Designing a nanobody against a bacterial CRM domain-containing protein

The target is a bacterial CRM domain-containing protein, or possibly one domain of it: MSTVLKGYQRDYLTRNAHQLQPIVMVGRNGLSPEVIKAVDDALEQHELIKVKFQDFKDEKKDLAFQITQKIEATLVRIIGNIAIFYRYQPDPKERVLHLPK

The starting nanobody, numbered sequentially along its chain: QVQLQESGGGLVQPGGSLRLSCAASGFTPSPGFLSWVRQAPGEGREWVSSIRTSNSRTYYADSVKGRFTIARDNVKNTLYLLMDSLKSDDTAVYYCARGPAPGDEVYSWGQGTQVTVSS

Modelled complex:
């Protein structure tokens, strides 16, 4: 079953991401193992993160998609050169975000 | 359609062990979590454990941490819950669950398997 966000769910996550700063940078060399690990670790610590692509190449959508596949993250939105990623926290005691139904 | 079939429940004494299995048929799990959830009589659903499908990270409720182990066999498309040091409080119907799409909801449930821990 694919992870598909409804529009109002994207809006909810986008609003909650508004104050966040990018915490992972993806440079011209793309998704190195170190970058993938950094994104994975960030999403383990935070349900919602921003990743900055340092170039506006046509590749950013493909790179964002690869992130979603490699670490089971959900792409919320790409705004300029920043992609917003979400990953569900299964432990209710640790979970902060609750997507609207 | 997607079918989840739990098995391995039963009656056990306190301190005992059981291994629960969950077989999936119909299609392969999508990216996300595979989970065990339990429900005791007259109570709501309680999350027990999850495993992330992409990297096999495991997550446990505090009530079962150190006693239960979640595991996955990708070849058999089977999820396991190894339960040790069982207590009477562990008595419940145990369900395996596939989910989520982003959000708190489980998309699929099995029919459940009864675990009864009694002295």
């Amino acid at each position: 079953m694919s992870t598909v966000l409804k529009g109002y769910q994207r809006d909810y996550l986008t609003r909650n991401a508004h104050q966040l700063q990018p915490i992972v940078m993806v440079g011209r060399n793309g998704l190195s193992p170190e970058v993938i690990k950094a994104v994975d670790d960030a999403l383990e610590q935070h349900e919602l993160i921003k990743v900055k692509f340092q170039d506006f190449k046509d590749e950013k959508k493909d790179l964002a998609f690869q992130i979603t596949q490699k670490i089971e993250a959900t792409l919320v939105r790409i705004i300029g050169n920043i992609a917003i990623f979400y990953r569900y926290q299964p432990d209710p005691k640790e979970r902060v975000l609750h997507l609207p139904k | 359609q997607v079918q989840l079939q739990e098995s391995g429940g039963g009656l056990v004494q306190p301190g005992g062990s059981l291994r629960l299995s969950c077989a999936a048929s119909g299609f392969t799990p999508s990216p996300g979590f595979l989970s065990w959830v339990r429900q005791a009589p007259g109570e709501g659903r309680e999350w027990v454990s999850s495993i992330r499908t992409s990297n096999s990270r495991t997550y446990y409720a505090d009530s079962v941490k150190g006693r239960f182990t979640i595991a996955r066999d990708n070849v058999k498309n089977t999820l396991y819950l190894l339960m040790d040091s069982l207590k009477s409080d562990d008595t419940a119907v145990y369900y395996c669950a596939r989910g989520p799409a982003p959000g708190d909801e489980v998309y699929s449930w099995g029919q459940g398997t009864q675990v009864t821990v009694s002295s």

All structures and binding outcomes described here are computed, and none has been measured.

What does P102->N, in the nanobody's CDR3 loop, do to the starting design?

Result: Predicted affinity is about the same. The proline rests against target T3, L5 and Y86, while asparagine hydrogen bonds to the T3 backbone and touches target T74 and Y86. Binder P29 and A101 gain contacts, but P31 and G32 lose theirs with target E72, so the changes may cancel. The starting design remains the template, the best design so far, from which each mutant is made.

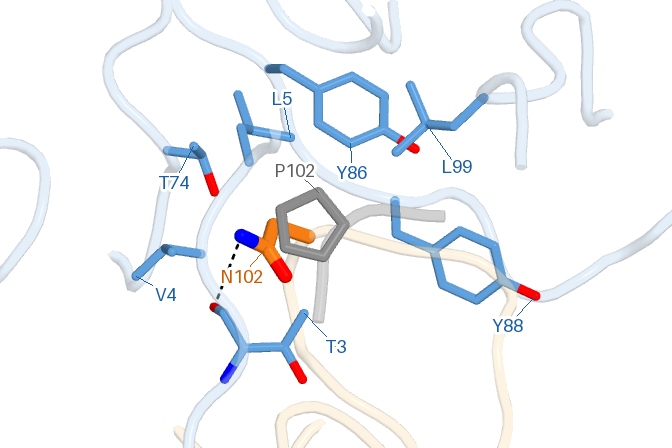
P102->N near target T3, L5, T74 and Y86, with the old side chain gray, the new one orange and target residues blue. Each close-up shows one of several predicted models, with close polar atoms joined by dashes; the text goes by what most predictions agree on, which may be fewer bonds.

How does an acidic replacement in the same loop, P100->E, fare?

Result: The calculation has no real preference, and the template stays. Glutamate gives up the proline's contact with target Y88 and only grazes target T3. Binder R52 exchanges its salt bridge to target E44 for a hydrogen bond to the Y88 backbone.

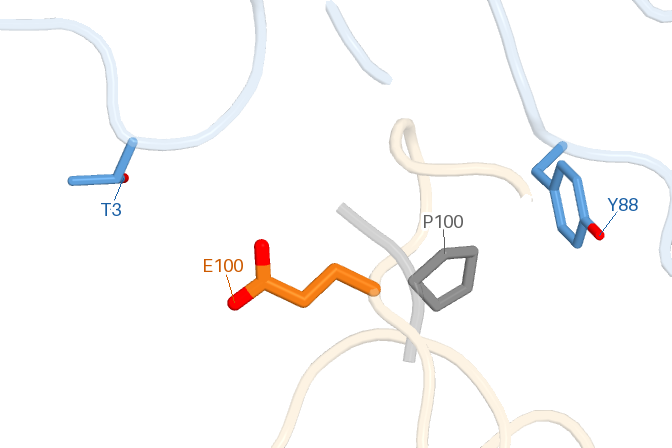
P100->E beside target T3 and Y88.

What about an aromatic ring, with P102->Y?

Result: The mutant performs about like the template in silico and is not kept. Tyrosine still touches target Y86, but trades target T3 and L5 for packing and a backbone hydrogen bond at target V4.

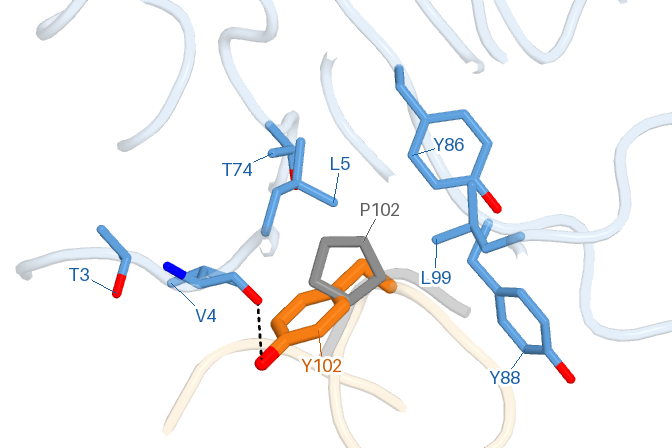
P102->Y among target T3, V4, L5 and Y86.

What happens when S30->L in CDR1 is combined with S54->R and Y59->V in CDR2?

Result: Predicted affinity decreases sharply. In the template, S30 hydrogen bonds to the backbone of target M1, S54 to target E72 and Y59 to target E44. The mutant lacks all these hydroxyl groups and cannot be placed reliably on the target. No single replacement can be blamed from this mutant alone.

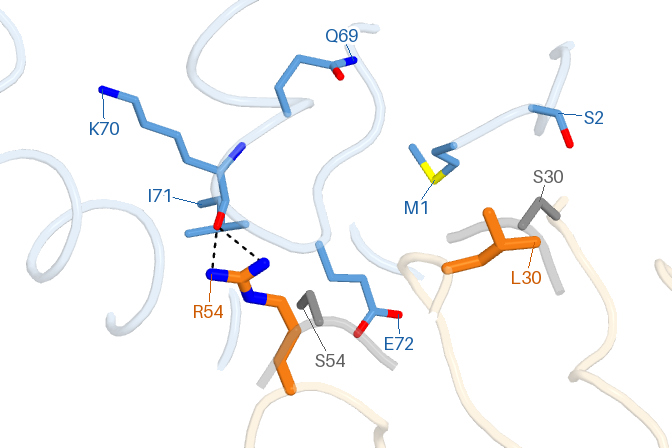
S54->R and S30->L with target M1, S2 and Q69 through E72.

Does adding a hydroxyl to CDR3, A101->S, matter?

Result: Predicted affinity hardly moves, so alanine stays. Where alanine brushes target T3, serine lies against target Y88. Binder R52 gains a hydrogen bond to the Y88 backbone, and target P90 gains contact with binder P102 while losing it with binder S50.

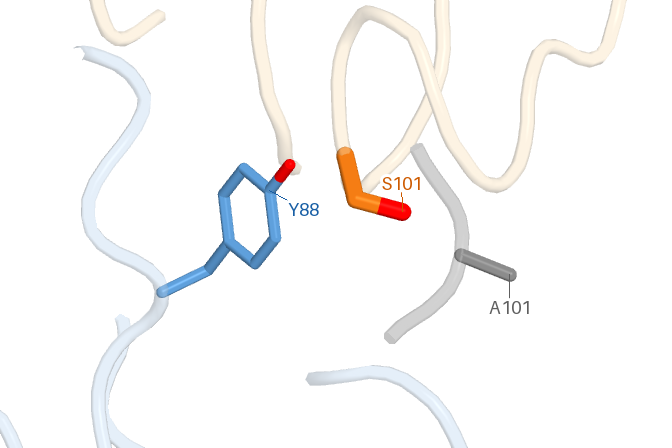
A101->S beside target Y88, with the old binder laid onto the new pose.

What is the effect of Y59->N on its own?

Result: It is strongly disfavored by the calculation, which finds no trustworthy binding arrangement. Tyrosine hydrogen bonds to target E44 and packs against both E44 and target P90. Asparagine is polar too, but is probably too short to do these jobs.

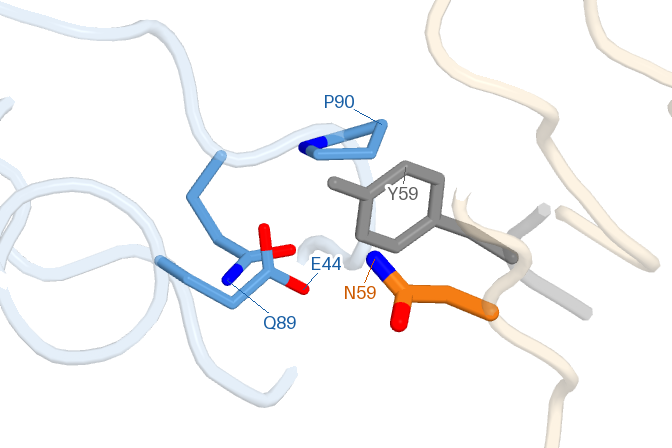
Y59->N near target E44, Q89 and P90.

How do P31->I and F33->Y in CDR1 fare together with T53->W in CDR2?

Result: This mutant outperforms the template in silico and takes its place. P31 touches only target E72, whereas isoleucine also reaches target Q69 and I71. F33 packs against target Y88 and P90; tyrosine keeps the P90 contact and, with its added hydroxyl, can hydrogen bond to the Y88 backbone. Like the threonine, W53 hydrogen bonds to target E72, though through its own backbone. Binder R52 also gains a salt bridge to target D40. The credit belongs to the set as a whole.

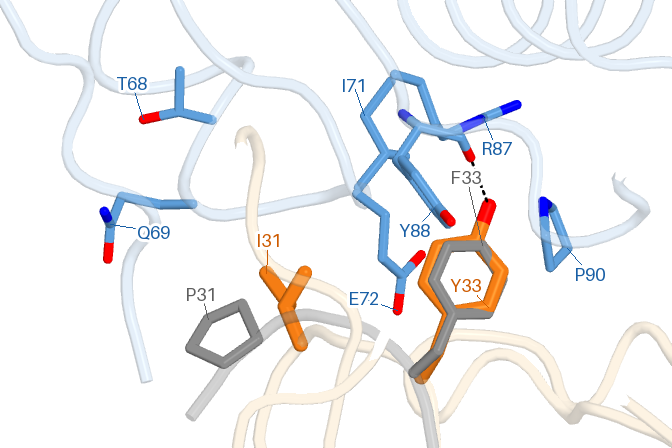
P31->I and F33->Y with target Q69, I71, E72, Y88 and P90.

What follows from Y107->E, near the end of CDR3?

Result: Predicted affinity increases, and E107 joins the template. Neither residue makes a lasting contact with the target, so the contacts do not explain the gain.

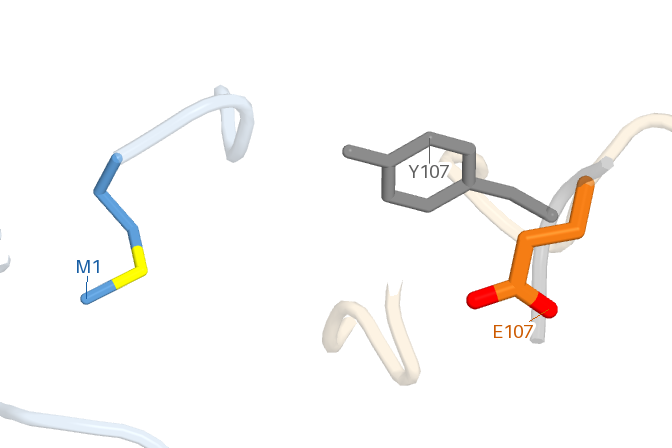
Y107->E shown with target M1.

How does a basic replacement in CDR3, P100->R, compare with this template?

Result: It underperforms in silico. Arginine loses the proline's packing against target Y88 and only skims target T3. Glutamate loses the same contact in the starting design at no clear cost, so the positive charge or the changed template may matter too.

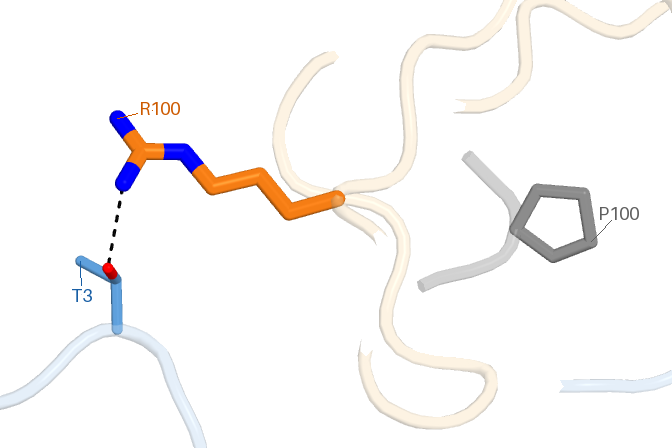
P100->R near target T3, with the old binder laid onto the new pose.

What does P102->Y do in the current template?

Result: This time predicted affinity decreases. Proline now touches target T3, Y86, Y88 and L99, while tyrosine reaches only target S2 and L99, and binder I31 loses contact with target K70. The ring seems to fit less well here, a reminder that a replacement's effect can depend on the surrounding sequence.

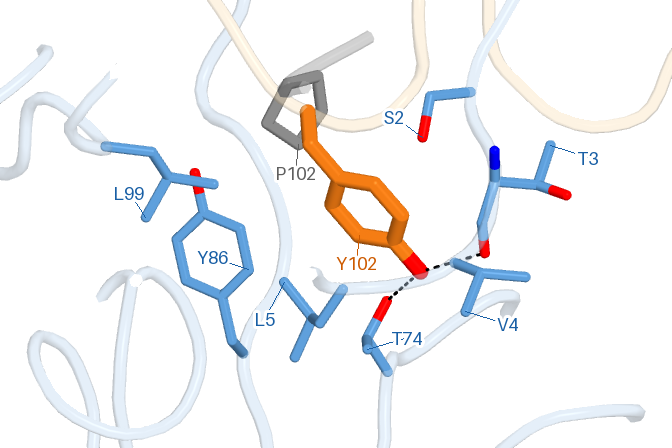
P102->Y among target S2, T3, Y86 and L99.

What if a CDR2 side chain is removed altogether, with W53->G?

Result: The calculation favors the mutant, which becomes the template. Tryptophan's hydrogen bond to target E72 comes from its backbone, so glycine keeps it. Binder P102 gains contact with target T74, and binder D104 now packs against and hydrogen bonds to target Y88. The bulky ring appears dispensable, and removing it may let the loops settle better.

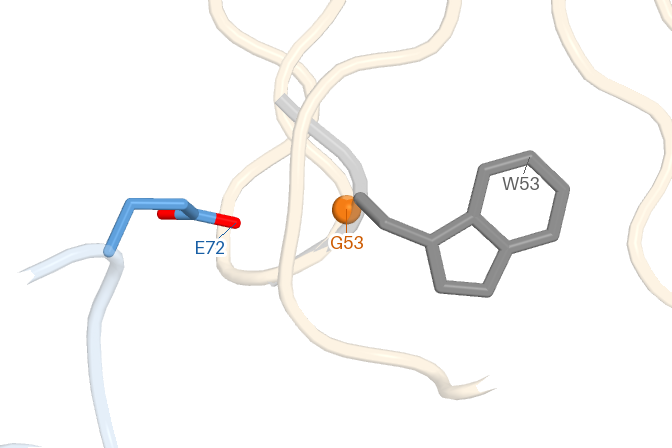
W53->G beside target E72.

And what does glycine do one position along, with S54->G?

Result: Predicted affinity falls steeply. Serine hydrogen bonds to target E72 through both backbone and side chain, and glycine keeps only the backbone bond. Hydrogen bonds from binder G32 to E72 and from binder D104 to target Y88 also vanish. Unlike the tryptophan at position 53, the serine side chain seems to help hold E72 in place.

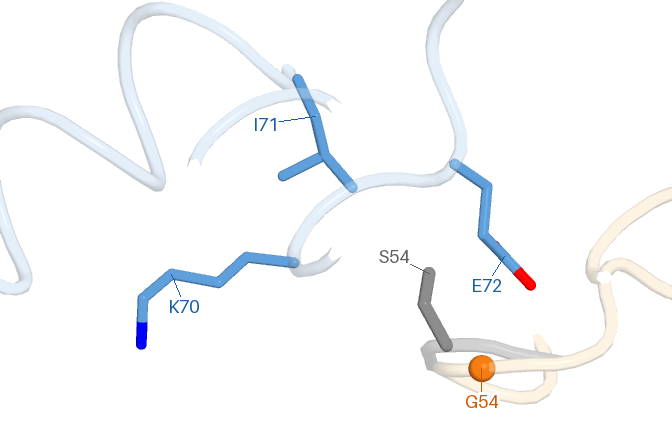
S54->G near target K70, I71 and E72.

How does the interface respond to R52->S in CDR2?

Result: The mutant underperforms by a wide margin in silico. Arginine forms salt bridges with target D40, E44 and E72, whereas serine offers only a hydrogen bond to E72. Binder I31 and G32 lose their contacts with E72, and binder Y33 its bond to target Y88. A long, positive side chain apparently suits this acidic cluster, despite the like charge of target R87 nearby.

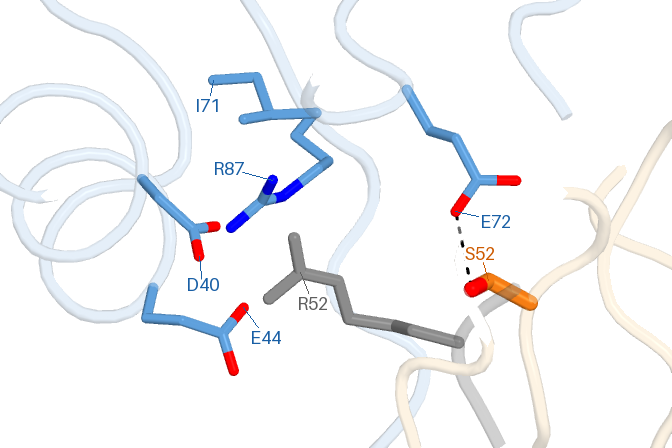
R52->S among target D40, E44, E72 and R87.

What comes of exchanging one basic CDR2 residue for another, R57->K?

Result: Predicted affinity is essentially unchanged, and the template keeps arginine. Lysine reproduces the packing and salt bridge with target E44, suggesting that either positive side chain serves. Binder D104 loses its contacts with target Y88 without evident cost.

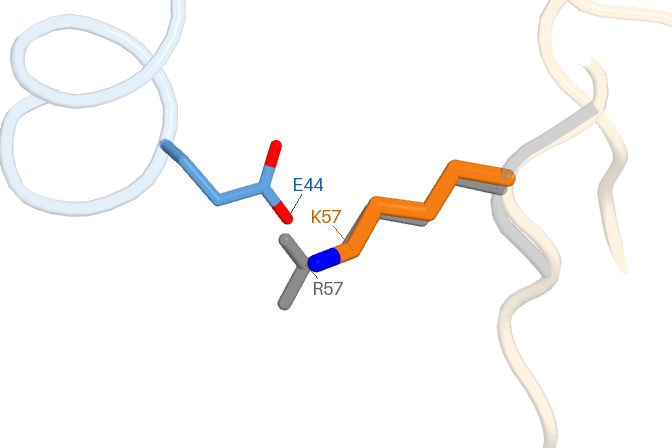
R57->K beside target E44.

What if charges are rearranged with R52->L, Y59->R and D104->R?

Result: The combination is heavily disfavored by the calculation. Leucine touches target E72 but cannot form the salt bridges of R52. R59 forms its own with target E44 and E94 and hydrogen bonds to target Q89, while R104 loses the aspartate's hold on target Y88. Binder Y33, G53 and S54 lose hydrogen bonds too. The new salt bridges apparently do not compensate, though the individual effects cannot be separated.

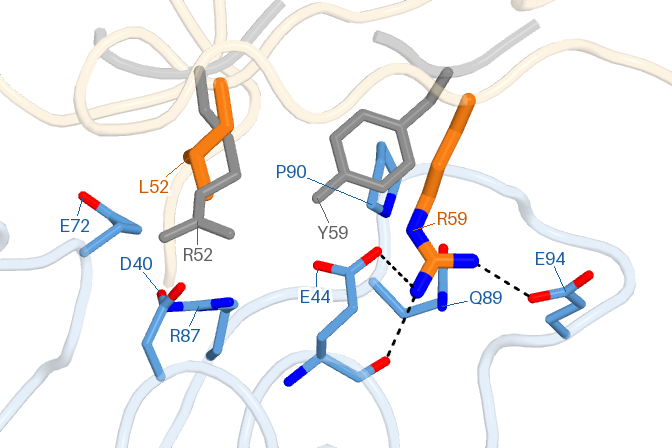
R52->L and Y59->R with target D40, E44, E72, Q89, P90 and E94.

How does a flexible, nonpolar replacement, Y59->M, perform?

Result: There is a large decrease in predicted affinity, and the model cannot settle on a bound position. Methionine has neither the ring nor the hydroxyl with which tyrosine engages target E44 and P90, so hydrophobic bulk alone seems insufficient.

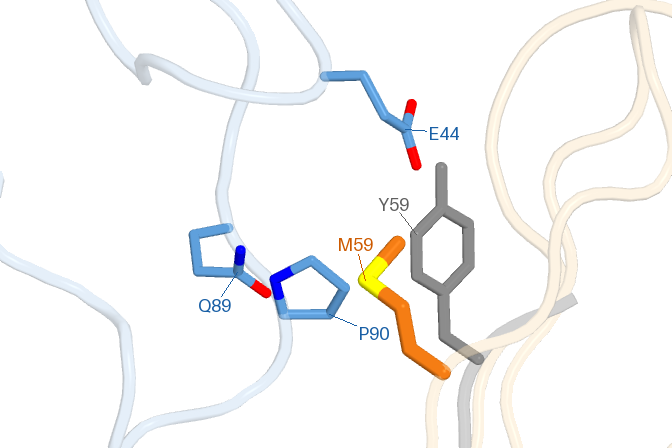
Y59->M near target E44, Q89 and P90.

What do S50->V, G53->H and P100->E do together?

Result: In silico, the mutant greatly underperforms the template. Valine keeps the contact with target P90, histidine keeps the backbone bond to target E72, and glutamate leaves target Y88 to hydrogen bond to the backbone of target T3. Binder Y33, P102 and D104 lose packing against target P90, T74 and Y88, respectively. Renewed bulk at position 53 may contribute, but its effect is not isolated.

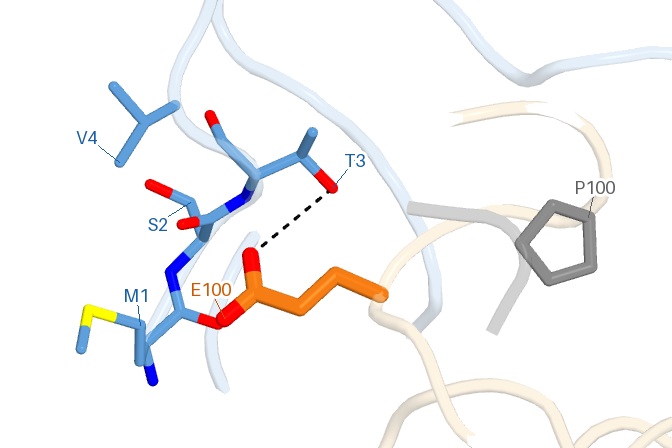
P100->E near target M1 through V4, with the old binder laid onto the new pose.

What does Y59->R do by itself?

Result: The calculation strongly disfavors it and yields no dependable complex. A positive charge might seem a natural partner for target E44, but it apparently cannot stand in for tyrosine's combination of hydrogen bonding and ring packing.

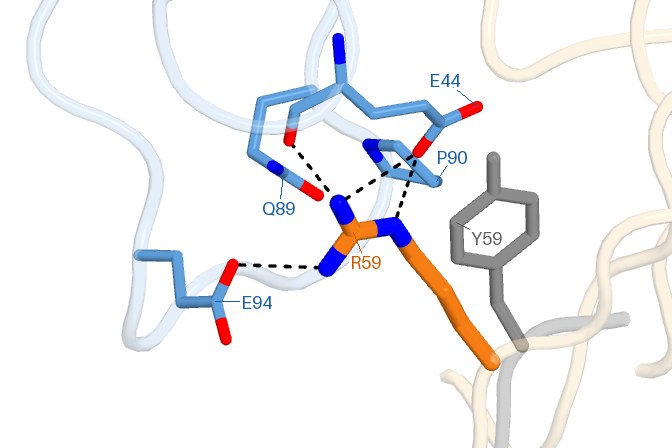
Y59->R with target E44, Q89, P90 and E94.

The best design overall is the template produced by W53->G. Relative to the start it carries P31->I, F33->Y, T53->G and Y107->E. Its predicted affinity is far higher, and its interface is modelled with confidence.

Its sequence: QVQLQESGGGLVQPGGSLRLSCAASGFTPSIGYLSWVRQAPGEGREWVSSIRGSNSRTYYADSVKGRFTIARDNVKNTLYLLMDSLKSDDTAVYYCARGPAPGDEVESWGQGTQVTVSS

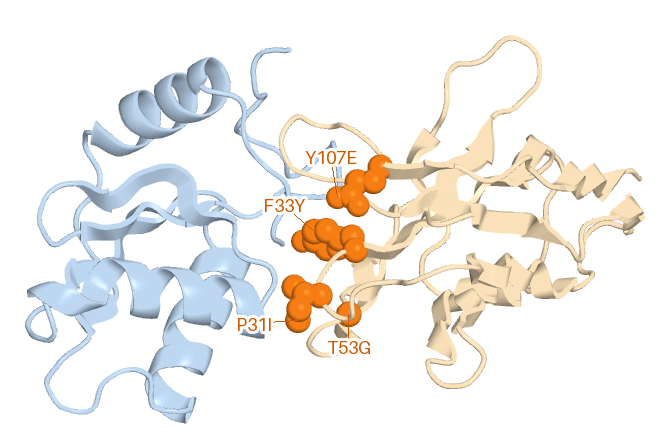
The whole final complex, with the target pale blue, the binder pale orange and side chains that differ from the start as orange spheres.

Against this target, the predictions favor a binder whose CDR2 engages the target's acidic D40, E44 and E72. That means arginine at binder position 52 to bridge the cluster, serine at 54 to hydrogen bond to E72, and tyrosine at 59 to span target E44 and P90. Position 57 accepts arginine or lysine, and position 53, which works through its backbone, does better with glycine than tryptophan.

Around that core, the favored design has I31 against target I71 and E72, and Y33 against target Y88 and P90, although neither is tested alone. Binder W47 packs along target P90 to P92 and binder D62 pairs with target K93, but these framework residues are never varied. In CDR3, no replacement tried beats proline at 100 or 102, and glutamate is favored at 107 for reasons the contacts do not reveal. The predictions argue against losing the long, positive side chain at 52, removing the hydroxyl at 54, or replacing the tyrosine at 59, whether with a polar, a nonpolar or a basic residue of the kinds tried here.